# Side-chain swaps in a nanobody against a DUF7793 protein

The target is a DUF7793 domain-containing protein from a Flavobacteriales bacterium.

Target sequence: MDRSILTMAARMMLTDDGRIIEVRFHEGRDLDVPGLMEVQKRRGELTRARCGMLSIFPPGTLSELAVMDVDFFGETNANEQLIALAIVTADDLGEAMSSLYYGYHPQAFPTRIFRDGPEARGWLLEMIARDGV

Starting nanobody, numbered sequentially along the chain: QVKLEESGGGLVQAGRSLRLSCAASEHDSSIIAEGWFRQAPGKERESVAVILLDDGSTSYADSVKGRFTISRDNAKKTLYLQMNSLKPEDTAVYYCAANLEDPGPQLSWGQGTQVTVSS

All structures here are computed, and every verdict on binding is a prediction drawn from them, not a measurement.

Variant 1. A33F/L107Y, in CDR1 and CDR3, is predicted to destabilize the complex severely. In the starting design, the binder's A33 only grazes target A96, while its L107 rests against G103 and Y104 on a target helix. With both swaps, the model finds no reliable way to seat the nanobody. Either aromatic ring may be too bulky for its site, but their effects cannot be separated. The starting design is retained.

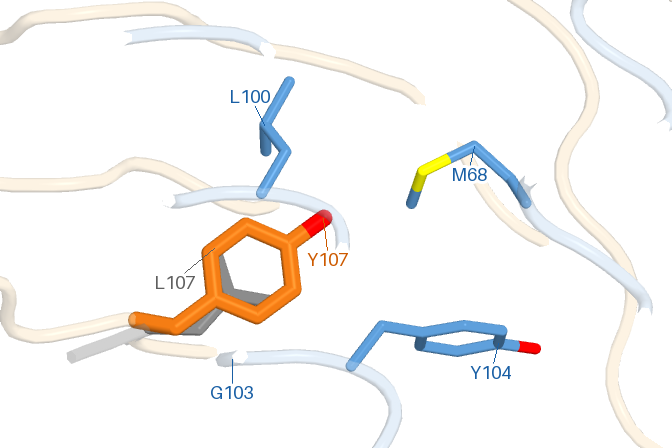
L107Y, laid onto the earlier design's pose, with the old side chain in gray, the new one in orange and target M68, L100, G103 and Y104 in blue. Dashes in these pictures mark polar contacts in a single prediction; the description keeps to bonds found in a majority of the models.

Variant 2. S59E, in CDR2, comes out about level with the starting design in the prediction. The serine lies against target L65, whereas the glutamate hardly reaches it, and the binder's S47 loses its hydrogen bond to the L65 backbone. A leucine offers a charged group no partner, so there is little evident reason for a gain. The swap is not kept.

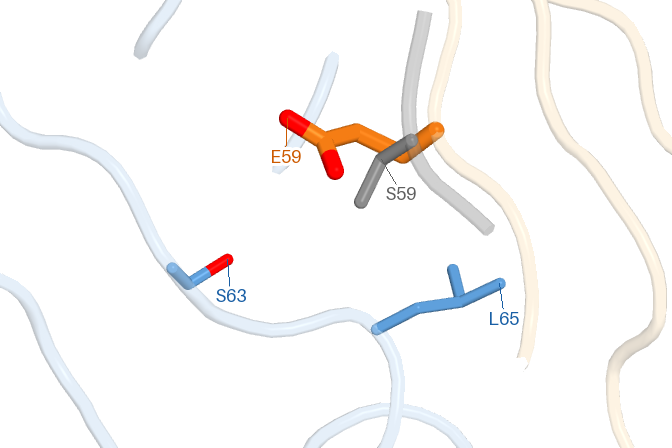
S59E beside target S63 and L65.

Variant 3. I32Y/L107Y, pairing CDR1 and CDR3 swaps, is far less likely to bind, by the model. The binder's I32 normally sits on target A96 and its L107 on G103 and Y104, but this variant has no dependable pose. Sharing L107Y with variant 1 puts that swap under suspicion, although neither variant tests it alone. Both swaps are dropped.

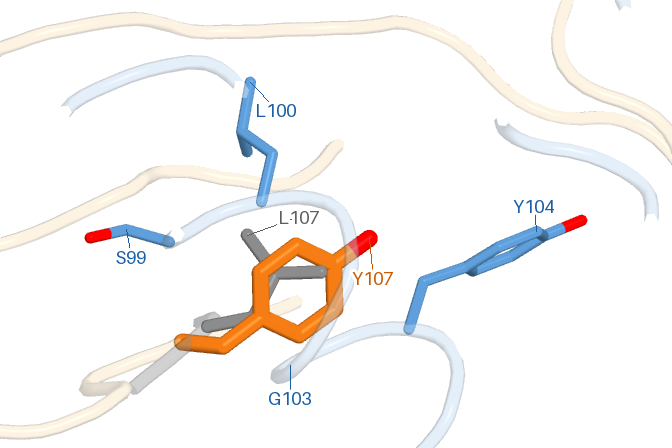
L107Y among target S99, L100, G103 and Y104.

Variant 4. N99R, in CDR3, is predicted to be very harmful. The binder's asparagine fits against target S99 and L100, and with arginine the model cannot settle on a placement. Its broad guanidinium tip may be hard to accommodate in these surroundings, but there are no trustworthy contacts to confirm this. The starting design remains the best design so far.

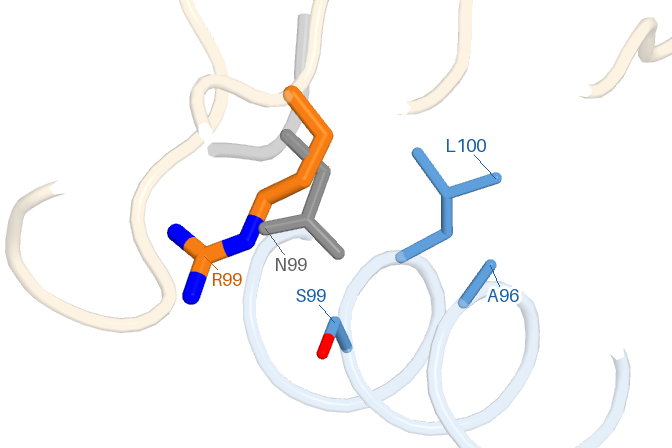
N99R facing target A96, S99 and L100.

Variant 5. With D54S, in CDR2, the design comes out ahead in the prediction. The binder's aspartate presses against target D92, bringing negative charges together. Serine is neutral and makes only glancing contact with D92, so relief of repulsion is the likely benefit. Elsewhere, the binder's P105 gains contact with target I113. D54S is carried forward into the new best design so far.

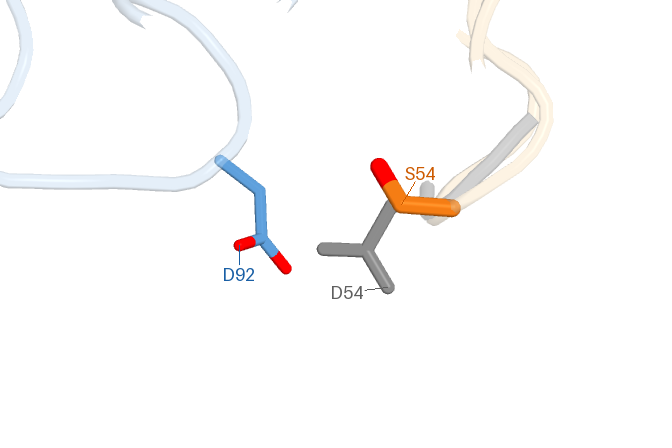
D54S next to target D92.

Variant 6. L107W, in CDR3, falls far behind the best design so far in the prediction. The binder's leucine nestles against target L100, G103 and Y104, while the tryptophan leaves the model without a credible complex. This time position 107 changes alone. Together with the L107Y variants, the result suggests a snug site with room for leucine but not for a large, rigid ring. L107 stays.

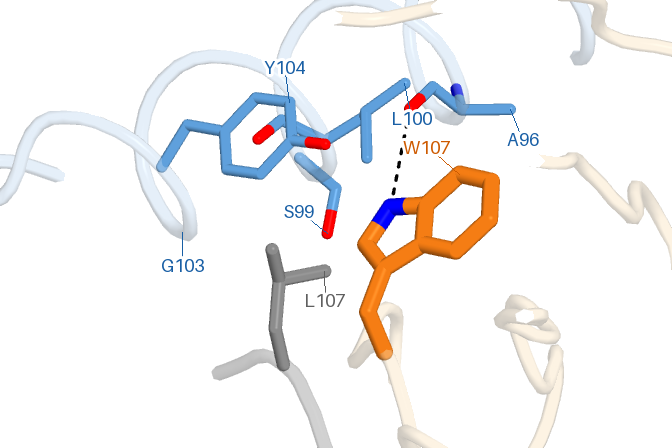
L107W with target A96, S99, L100, G103 and Y104.

Variant 7. P105F, also in CDR3, is predicted to stabilize the complex greatly. The proline touches target Y102 and I113. Phenylalanine keeps those partners and extends to S99, T111 and R112, bridging the target's helix and a neighboring strand, while its backbone hydrogen-bonds to that of target G103. The binder's N99 also gains hydrogen bonds to target S99 and the L100 backbone, although framework R45 loses its packing against target Y104. The ring probably covers surface that proline leaves unfilled, and removing proline may let the loop settle more closely. P105F is kept.

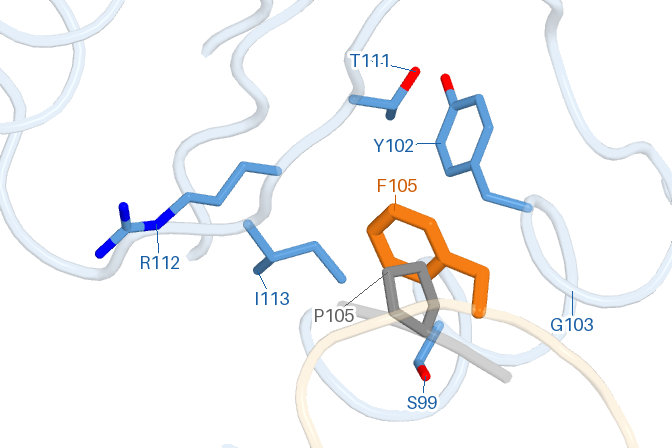
P105F among target S99, Y102, G103, T111, R112 and I113.

Variant 8. S54T/E101R, in CDR2 and CDR3, is more likely to bind than the best design so far, by the model. At binder position 54, serine now lies against target D92, and threonine does the same without restoring a negative charge. The binder's E101 has no consistent partner, but R101 forms a salt bridge with target E95. That pairing is a plausible source of the gain, though this comparison cannot divide the credit. Both swaps are carried forward.

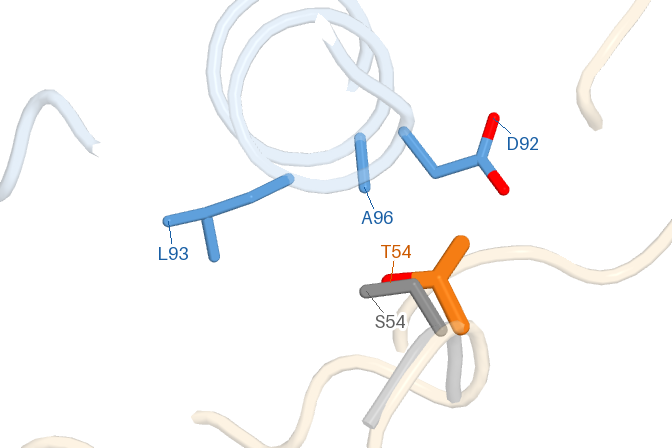
S54T near target D92, L93 and A96.

Variant 9. F105N, in CDR3, is predicted to destabilize the complex. The phenylalanine's packing against target S99, Y102, T111 and I113 gives way to a hydrogen bond from asparagine to the T111 backbone. The binder's N99 loses its bond to the backbone of target L100, while L107 gains contact with that leucine. A new polar link apparently does not repay the loss of a broad nonpolar surface, and F105 is retained.

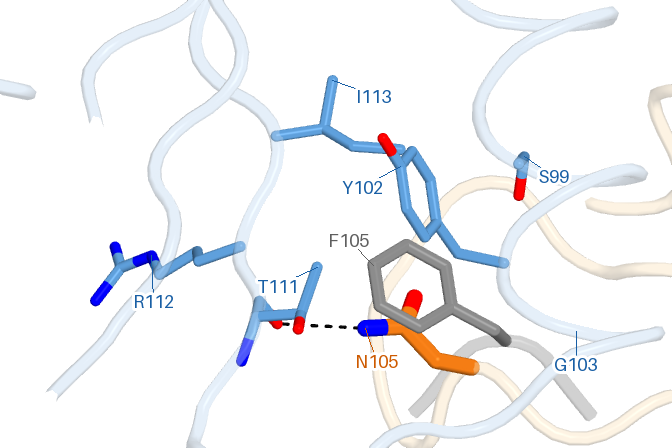
F105N with target S99, Y102, G103, T111, R112 and I113.

Variant 10. The prediction puts L52R, in CDR2, far behind. The binder's leucine rests on target A96 and M97. Arginine touches both and reaches L93 as well, but all are nonpolar, so its charge is probably shielded from water without compensation. The binder's R101 also ends up near the like charge of target R115. Wider contact need not help when the chemistry is mismatched. L52 stays.

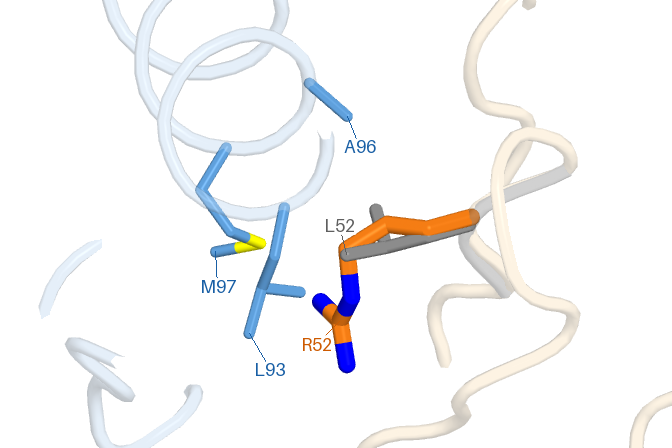
L52R against target L93, A96 and M97.

Variant 11. R101F/F105N, both in CDR3, is predicted to be very harmful. F101 only brushes target E95, so the salt bridge is gone, and N105 scarcely meets target Y102 and G103. The binder's N99 loses its hydrogen bonds to target S99 and L100, although L107 gains packing on L100. Because F105N alone costs less in variant 9, the further decline points to the value of R101, at least in this background. Neither swap is kept.

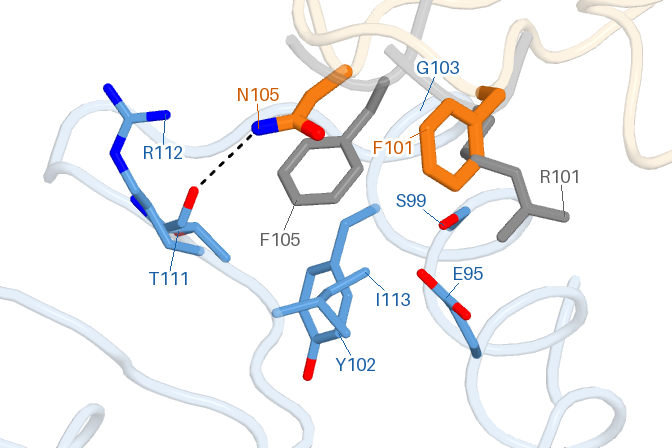
R101F/F105N with target E95, S99, Y102, G103, T111, R112 and I113.

Variant 12. N99T, in CDR3, is predicted to be harmless but brings no clear gain. Threonine preserves the packing against target S99 and L100 while giving up the asparagine's hydrogen bonds to them. The binder's R101 also approaches the positive charge of target R115. The nearly unchanged outcome suggests that those hydrogen bonds are dispensable. The best design so far is unchanged.

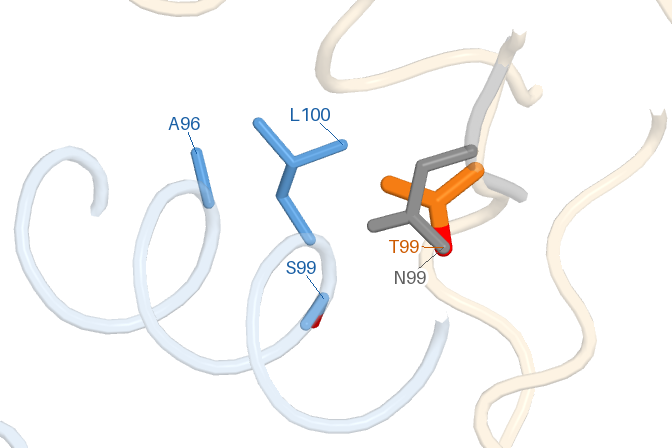
N99T beside target A96, S99 and L100.

Variant 13. F105Y, in CDR3, makes the design less likely to bind, by the model. Tyrosine still lies against target S99 and I113 but loses the phenylalanine's packing on Y102 and T111. It differs only by a hydroxyl, which may shift the ring by demanding extra room or a polar partner. An aromatic side chain alone is evidently not enough, and F105 remains.

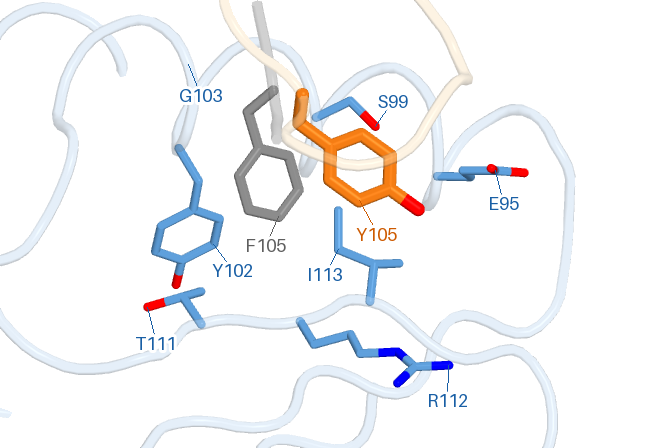
F105Y with target E95, S99, Y102, G103, T111, R112 and I113.

Variant 14. L52I/F105I, in CDR2 and CDR3, comes out behind in the prediction. I52 keeps the leucine's contacts with target A96 and M97. I105 holds on to target Y102, T111 and I113 but no longer reaches S99, and the binder's N99 loses its hydrogen bond to the target L100 backbone. Reduced coverage at position 105 is a reasonable explanation, although a cost from L52I cannot be excluded. Both swaps are discarded.

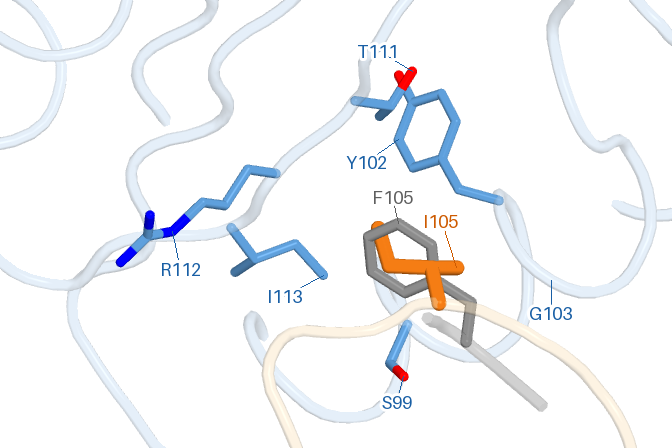
F105I among target S99, Y102, G103, T111, R112 and I113.

Variant 15. N99K, in CDR3, is predicted to be helpful. Lysine packs against target S99 but gives up the asparagine's hydrogen bonds and its packing on L100. The binder's L107 picks up contact with target L100, while S59 loses contact with target L65. These changes do not readily explain the gain. Lysine is slimmer at its tip than the arginine of variant 4, but the surrounding design has also changed since then, so the two are not directly comparable. N99K joins the best design so far.

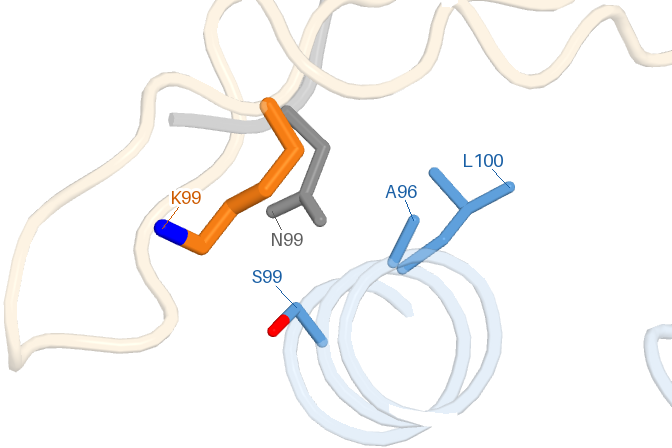
N99K facing target A96, S99 and L100.

Variant 16. S57R, in CDR2, leaves predicted binding essentially unchanged. The serine makes only faint contact with target L93. The longer arginine reaches target L62, and the binder's L52 gains packing on L93. The arginine forms no salt bridge, and the added contact appears to be worth little. The swap is not adopted.

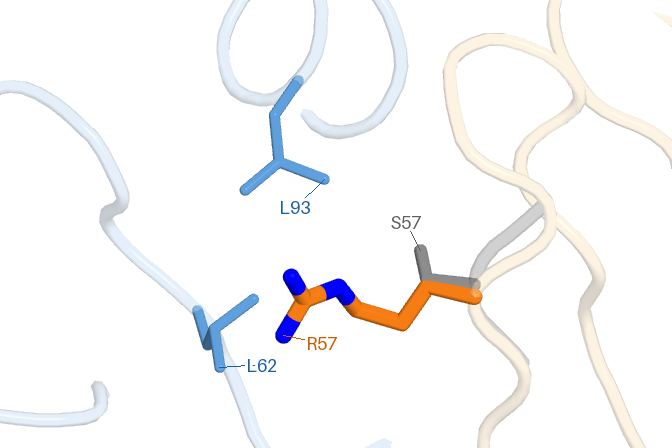
S57R near target L62 and L93.

Variant 17. I32L, in CDR1, comes out roughly even in the prediction. Leucine sits on target A96 just as isoleucine does, and the binder's L52 again gains contact with target L93. The two side chains match in size and hydrophobicity, and this site seems indifferent to where they branch. I32 is retained.

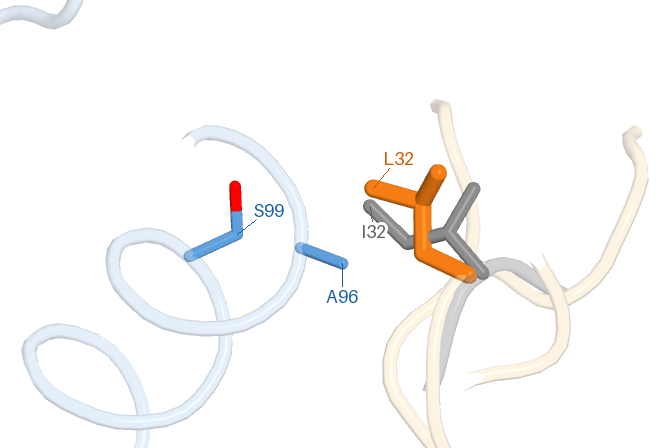
I32L beside target A96 and S99.

The best design overall is variant 15, which carries D54T/N99K/E101R/P105F relative to the start. Its interface is modelled with confidence, and it is predicted to bind far better than the starting nanobody.

Final sequence: QVKLEESGGGLVQAGRSLRLSCAASEHDSSIIAEGWFRQAPGKERESVAVILLTDGSTSYADSVKGRFTISRDNAKKTLYLQMNSLKPEDTAVYYCAAKLRDPGFQLSWGQGTQVTVSS

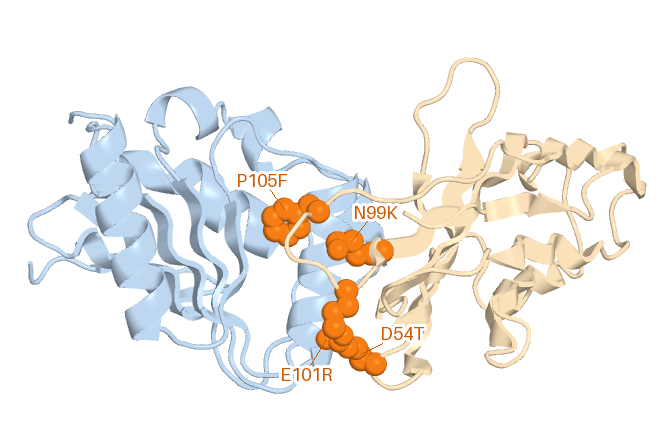
The whole final complex, with the target in pale blue, the binder in pale orange and the side chains that differ from the start as orange spheres.

The predictions favor a binder that covers the target's largely nonpolar helical surface with closely fitted side chains. Phenylalanine is preferred at binder position 105, spanning target S99, Y102, T111 and I113, where proline, asparagine and tyrosine all do less well. Position 107 favors leucine against target L100, G103 and Y104. Position 52 suits leucine beside target M97, and position 32 accepts isoleucine or leucine on target A96.

The rest of the modelled interface rests on residues never swapped alone. The binder's F37 and W109 meet target Y104, with F37 also touching M68. Its V50 lies against target L65 and L100, its A33 against L100, and its S47 hydrogen-bonds to target D69.

Among polar positions, the model favors a small neutral side chain at 54 beside target D92, and arginine at 101 to pair with target E95. Lysine is preferred at 99 in the improved design, for reasons that remain unclear, while the swaps tried at 57 and 59 make little difference. The predictions argue against an acid facing target D92, arginine at 52 on the nonpolar patch, a large ring at 107 and, at least in the starting background, arginine at 99.